Side-chain changes at the interface between a minibinder and aspartate racemase

The starting design was an 86-residue minibinder that lay against its target, aspartate racemase, with one helix and one strand. All structures and shifts in binding described here were computational predictions, and none was checked by measurement.

Target sequence: MSTTPHGKVLGVLGGMGPAATLDFLAKLQAATPVKREQDHLRVLADINPKVPDRNVSTSDPGPVLAAMAVGLRDAGAQVLAIACNTAHAYARAVEASGLPLVDMLETAGLAAQARGARVVGVLGTSLALALYRDRFSHMGLEVVMLDDHEQVEFMALLYRIKQGDLGAASRETMAALAHRLVGKGAQSVVAGCTEVPLVLSAADLSVPFLDATEELAKRCVAVCLETPAEV

Starting design: SDGEESVSFDEKGLTIKLTFSKKKGRLKIHVKQPKNASNEIKRNALDTILLQLRKLEKQGYEILGVKIVRDGRILDVVIQIKKKKN

Folding the sequences together gives this model.
Amino acid sequence: MSTTPHGKVLGVLGGMGPAATLDFLAKLQAATPVKREQDHLRVLADINPKVPDRNVSTSDPGPVLAAMAVGLRDAGAQVLAIACNTAHAYARAVEASGLPLVDMLETAGLAAQARGARVVGVLGTSLALALYRDRFSHMGLEVVMLDDHEQVEFMALLYRIKQGDLGAASRETMAALAHRLVGKGAQSVVAGCTEVPLVLSAADLSVPFLDATEELAKRCVAVCLETPAEV
Amino acid sequence: SDGEESVSFDEKGLTIKLTFSKKKGRLKIHVKQPKNASNEIKRNALDTILLQLRKLEKQGYEILGVKIVRDGRILDVVIQIKKKKN
């Protein structure tokens, strides 16, 4: 009588890299409403640092990701998530497991739409930007990106953040880059890279700021706990 | 022999047990979070995993994979490793 279902078991494909996966798991736990011990999600994570590089000429991540998805399914996962932007190039290989995939890029698009945006600025590497542009085109969303000079500045800043430079200069520079996206018509800004939220927050912007990892975590909680606002 | 060694300790609001087996090529981490743990304490559990991965790499191990099961306040982690040949 005191036992209620945990909801659906979430399987997480990770290891691209391990730190990004652990960050996702932390955000997932923070987003989970816990009023009773049995309200927690059961989460299975497969952190595989040996997933091939997404550079396609010498390796193919697809079969490895497919095997991870099958392994998670066989271990009891009922819903899948990939804690990596660029691995979504292989979403079909993951979906071949037969389990539903909560797509990170689609989730970011849905979050932007819920906040009234049709034009979305994305801060990220070239590969991430290409994936977001492709995914958002199928959602009726326009992606605004930094121009080439601004993108070089962004990449230099990203390098400094990865070296631990999280001070005021880094925060000011990231905010300025995000404001350039707003000036180009962005109605929301998506952090398509885990380093961006380290130095940028909603308080820095006049439009919604969306951390793709955090939005994925929130969506996974909603899907797995079956918290229907409308259905 | 099997050489399985365990240590338990409390750190940063967590109860942690590490179990290392060179023969089985693995490190197991069991973490118990307190009731009503803050988000900081919850993140400390995951930071512990990252620290252990970095330590294993510095000790000359290759990380073959990490399996994590989170169920309630319990986090069970298995890290599969292999000694690098250089």

Helix 1 of the binder rested on a target helix. Its L46, I49 and L50 gathered around target L22, while its N39, K42 and R43 met target A30, Q29 and D23, respectively. Strand 4 paired with a target strand through backbone hydrogen bonds from binder V66, I68 and R70 to target I47, A45 and V43. Salt bridges joined binder E62, K67, D71 and R73 to target K50, D46, R42 and E37. Each mutant was made from, and compared with, the best design up to that point, termed the parent.

1. The change I63W placed a large aromatic ring on strand 4, where isoleucine had rested against target P49. The mutant was predicted to be a far poorer binder than the parent. It could not be placed reliably on the target, but the indole may have been too bulky for the space beside this target loop.

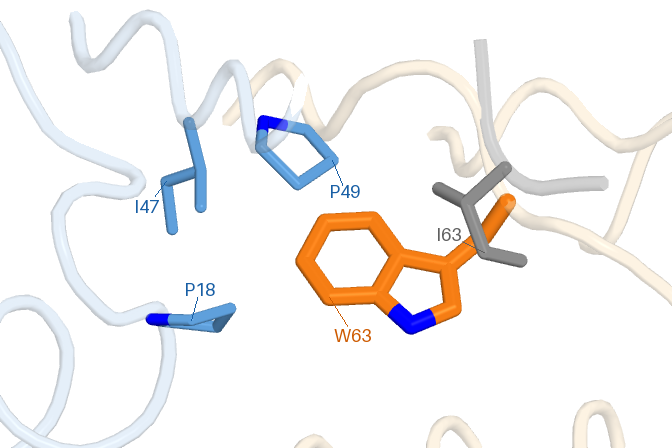
Binder change I63W with target P18, I47 and P49, showing the old side chain in gray, the new one in orange and target residues in blue. Each close-up shows one of several predicted models, with close polar atoms joined by dashes; the description keeps to bonds found in a majority of the models.

2. In helix 1, L46V shortened a side chain that had lain against target L22, L25 and A26. Relative to the parent, the mutant was expected to bind much worse. No dependable pose emerged. Valine probably fell short of this nonpolar patch, and its β-branched shape is also less suited to a helix.

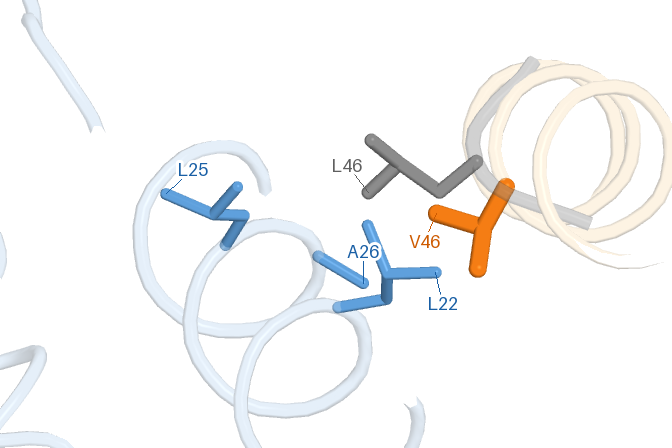
Binder change L46V, overlaid on the parent's pose, with target L22, L25 and A26.

3. The change I63A reduced the binder side chain touching target P49 to a methyl group. Modelled engagement with the target was severely impaired, and the binder's position became uncertain. Taken with the tryptophan mutant, this suggested that the site needed a side chain of intermediate size.

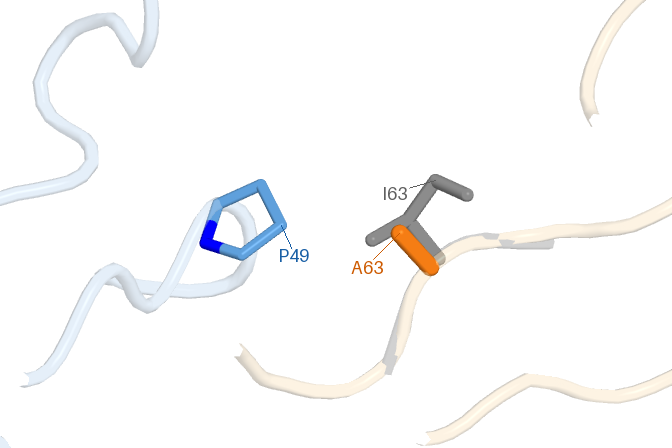
Binder change I63A, overlaid on the parent's pose, with target P49.

4. With L46M, an unbranched side chain replaced the binder leucine that met target L22, L25 and A26. Binding was expected to rise sharply, and this mutant became the parent. Methionine touched the same residues, so new partners did not explain the gain. Its longer, more flexible chain may have fitted the surface of the target helix more closely.

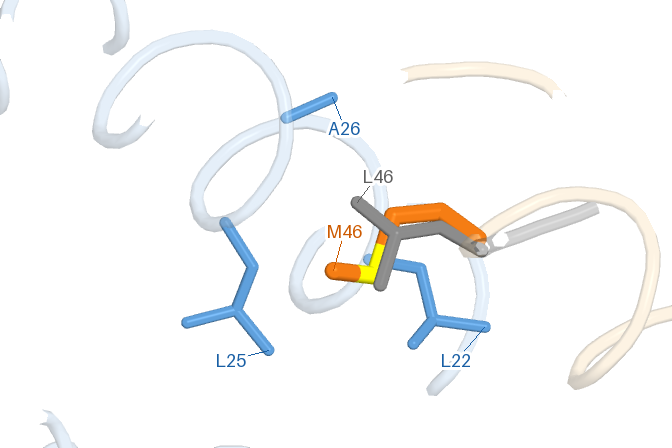
Binder change L46M with target L22, L25 and A26.

5. The change I68K introduced a charge into strand 4, where isoleucine had contacted target I47 and shared a backbone hydrogen bond with target A45. This mutant was computed to be a much weaker binder than the parent, and its placement was unresolved. Lysine can form the same backbone bond, so the likelier cause was the cost of bringing a charge into nonpolar surroundings.

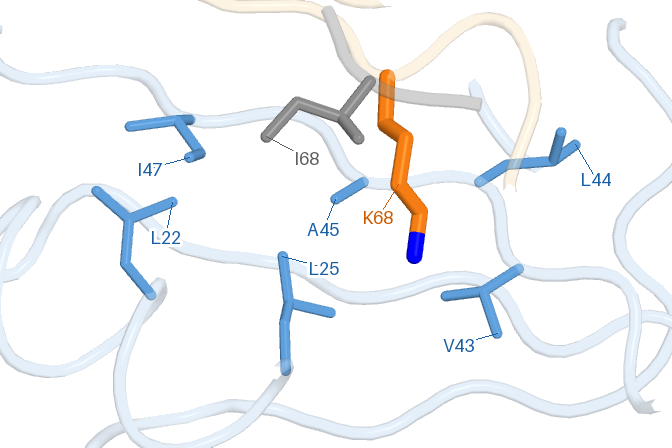
Binder change I68K, overlaid on the parent's pose, with target L22, L25, V43, L44, A45 and I47.

6. The change D71E lengthened an acidic binder side chain that, in the parent, formed a salt bridge with target R42 and both touched and hydrogen-bonded to target H40. The prediction was for a far poorer binder, with no trustworthy pose. Since the charge was retained, the extra methylene may have carried the carboxylate out of register with its partners.

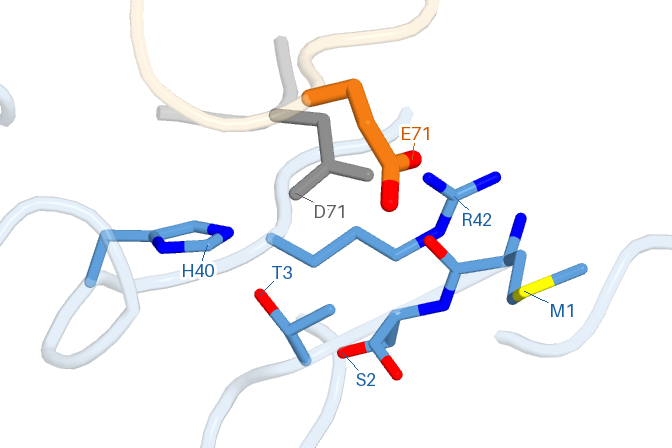
Binder change D71E, overlaid on the parent's pose, with target M1, S2, T3, H40 and R42.

7. In helix 1, L50F substituted an aromatic ring for the leucine lying against target A19 and L22. Compared with the parent, the mutant was predicted to bind far worse. Its contacts could not be assigned reliably, but a rigid ring plausibly crowded the place where the binder and target helices met.

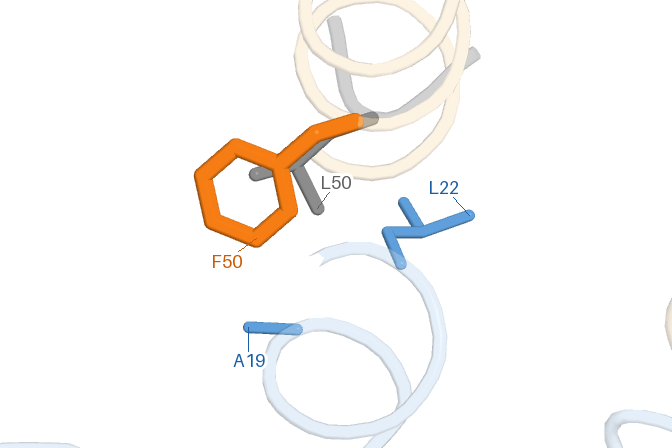
Binder change L50F with target A19 and L22.

8. The change I49V removed a single carbon from another binder side chain in contact with target L22. Engagement was expected to be greatly impaired, and no clear arrangement of the complex was obtained. The loss was large for so small a change, which suggested that the full reach of isoleucine mattered here.

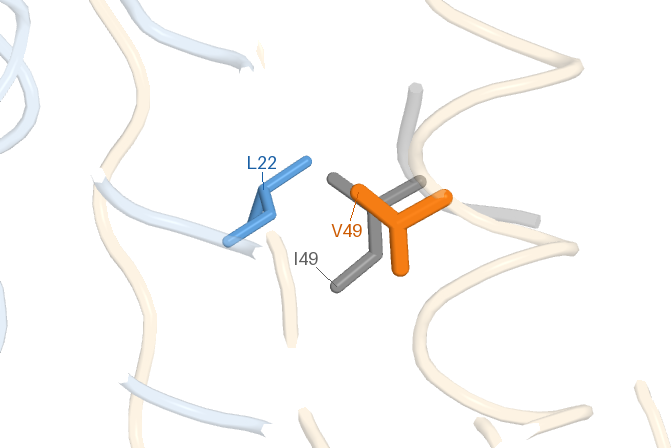
Binder change I49V with target L22.

9. On strand 4, V69I added a carbon to the valine that sat against target L44. Computed binding fell steeply. Isoleucine still touched target L44, so the contacts did not account for the result, although the larger side chain may have fitted less comfortably across the paired strands.

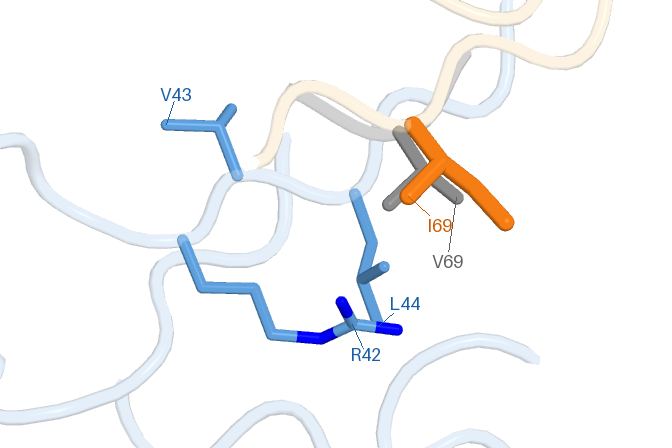
Binder change V69I with target R42, V43 and L44.

10. The change E62Q replaced the binder carboxylate that paired with target K50 by a neutral amide of similar size. The mutant was predicted to be a much weaker binder than the parent and lacked a well-defined pose. Because the shape had hardly altered, loss of the charge attraction was the simplest interpretation.

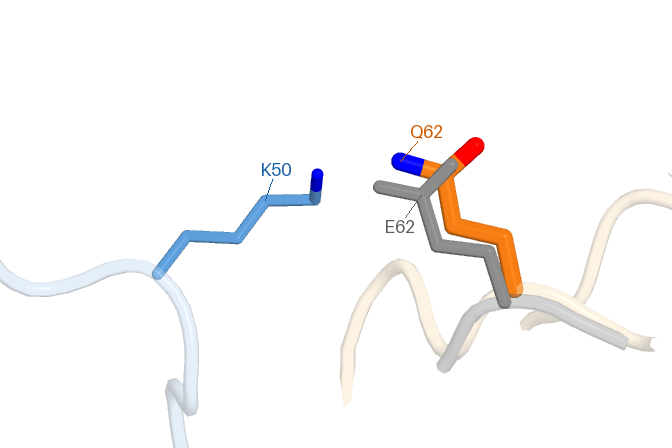
Binder change E62Q, overlaid on the parent's pose, with target K50.

11. In helix 1, K42R exchanged one basic residue for another at the position that leaned on target Q29. It was modelled as a far poorer binder than the parent, and its position on the target remained in doubt. Positive charge alone was apparently insufficient, and the broad guanidinium group may not have fitted where the slimmer lysine had.

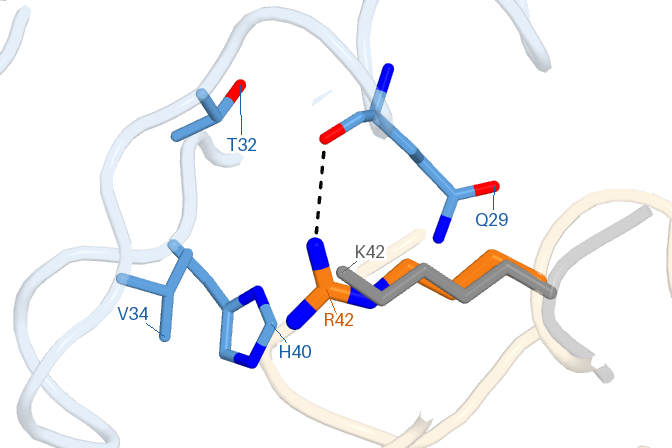
Binder change K42R with target Q29, T32, V34 and H40.

12. The change V66F enlarged a strand 4 residue that had met target I47 through both packing and a backbone hydrogen bond. Relative to the parent, predicted binding was much worse. No reliable complex was obtained. The ring may have held the strands apart, disturbing the backbone pairing as well as the side-chain fit.

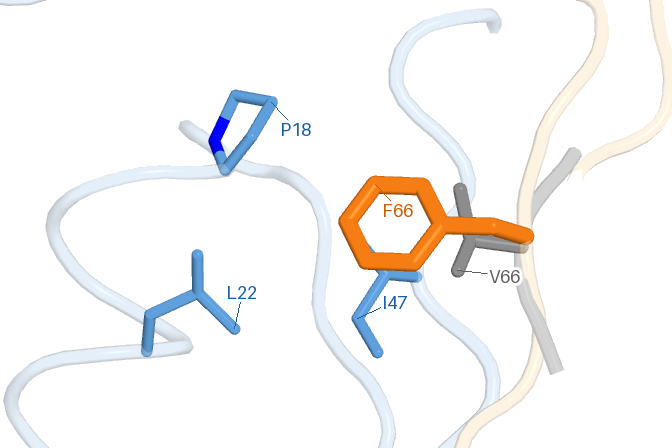
Binder change V66F with target P18, L22 and I47.

13. With R70I, a β-branched hydrocarbon replaced the binder arginine that had touched target Q29 and shared a backbone hydrogen bond with target V43. Engagement was predicted to be enhanced, and this mutant, which also carried L46M, became the parent. Isoleucine kept the backbone bond and now lay against target V43 instead of Q29. Elsewhere, binder K42 gained a hydrogen bond to the backbone of target Q29, and binder M46 also came into contact with that residue. The benefit probably reflected nonpolar packing by a residue well suited to a strand, perhaps with closer seating of helix 1.

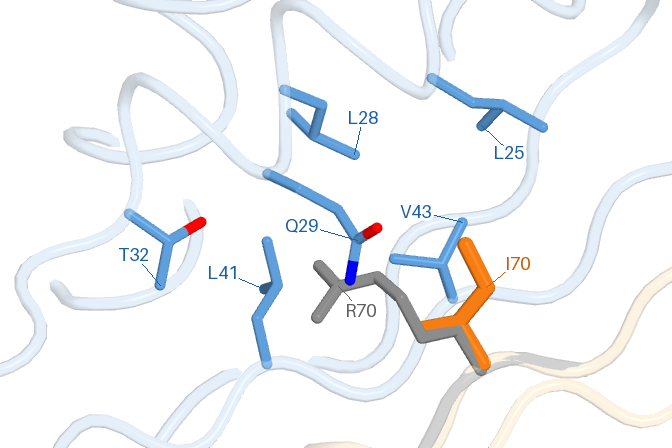
Binder change R70I with target L25, L28, Q29, T32, L41 and V43.

14. The change I49R put a long, charged side chain where the binder's isoleucine had contacted target L22. Binding was expected to fall markedly, and the mutant could not be positioned with any certainty. A leucine surface offers nothing to compensate a charge. Together with I49V, the result implied that this position needed both sufficient length and nonpolar character.

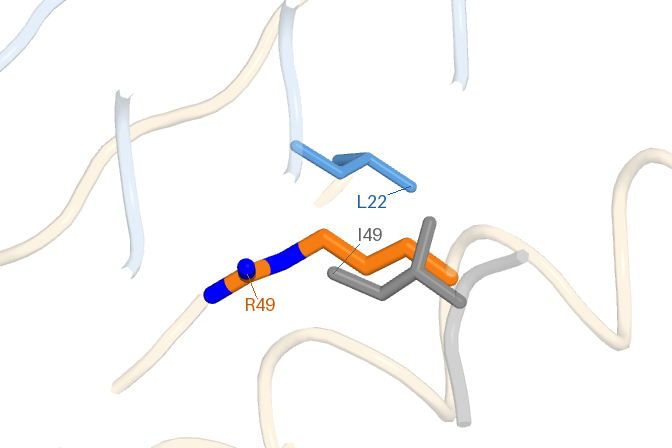
Binder change I49R with target L22.

15. The change I63L moved the branch point of a binder side chain that, in this parent, only grazed target P49 and K50. In predicted binding the mutant was little different from the parent, which was retained. Leucine made similarly faint contact. Unlike tryptophan and alanine, it conserved the volume of isoleucine, which may have mattered for the binder's own packing as much as for the interface.

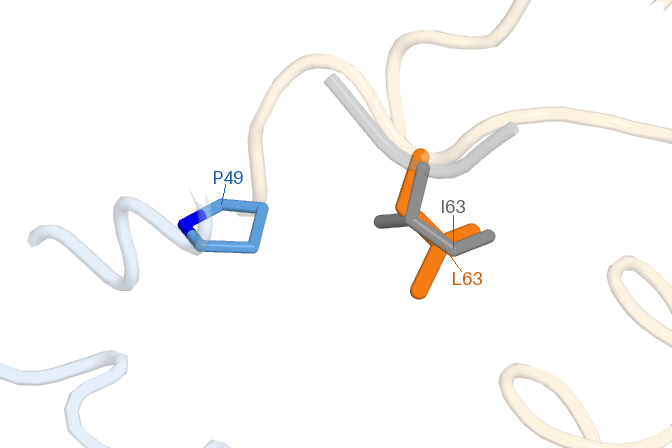
Binder change I63L with target P49.

16. On strand 4, L64K placed a positive charge where leucine had lightly brushed target N48, P49 and K50. The mutant was predicted to bind roughly on par with the parent, and the change was not carried forward. Lysine remained at the fringe of the same residues, where its charge could presumably stay in water.

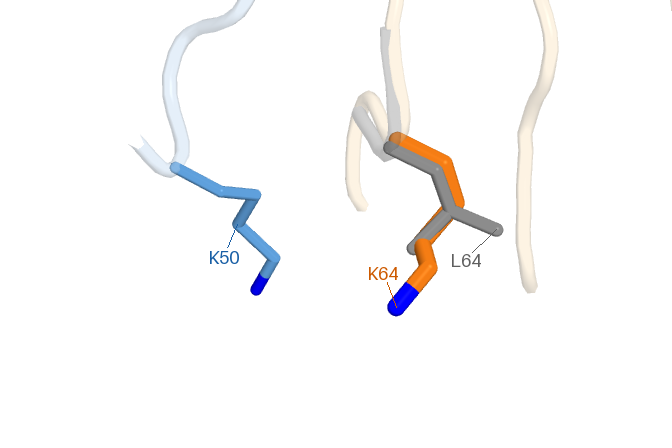
Binder change L64K with target K50.

The best design of the series combined L46M and R70I. It was predicted to bind far better than the starting design, and its interface was modelled with confidence.

Final design: SDGEESVSFDEKGLTIKLTFSKKKGRLKIHVKQPKNASNEIKRNAMDTILLQLRKLEKQGYEILGVKIVIDGRILDVVIQIKKKKN

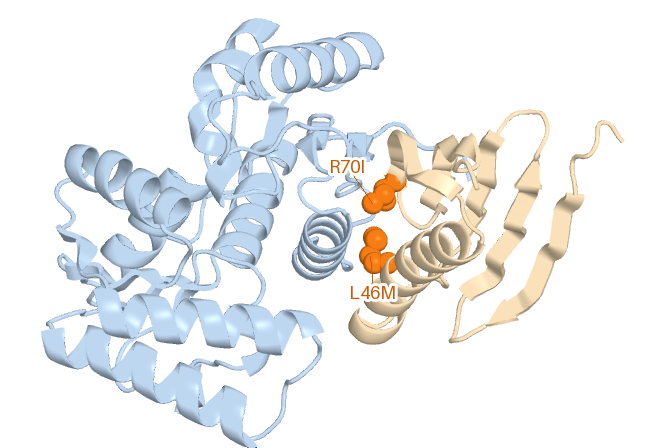
The whole final complex, with the target in pale blue, the binder in pale orange and the changed binder side chains, M46 and I70, as orange spheres.

Against this target, the predictions favored a binder that covered the helical patch around target L22, L25 and A26 with closely fitted nonpolar side chains. On binder helix 1, this meant methionine at 46, isoleucine at 49 and leucine at 50, with lysine at 42 beside target Q29. On strand 4, they favored β-branched nonpolar residues, with binder V66, I68 and I70 pairing with the backbone of target I47, A45 and V43, and binder V69 lying against target L44. At the ends of that strand, they favored glutamate at 62 facing target K50 and aspartate at 71 facing target R42. The salt bridges from binder R43 and K67 to target D23 and D46 persisted, although those positions were not varied.

Binder position 63 accepted a medium-sized aliphatic residue, and the peripheral position 64 tolerated lysine. The changes predicted to be most harmful in the binder were aromatic bulk at 50, 63 or 66, positive charge at 49 or 68, shorter side chains at 46, 49 or 63, loss of the charge at 62, and even modest enlargement at 42, 69 or 71.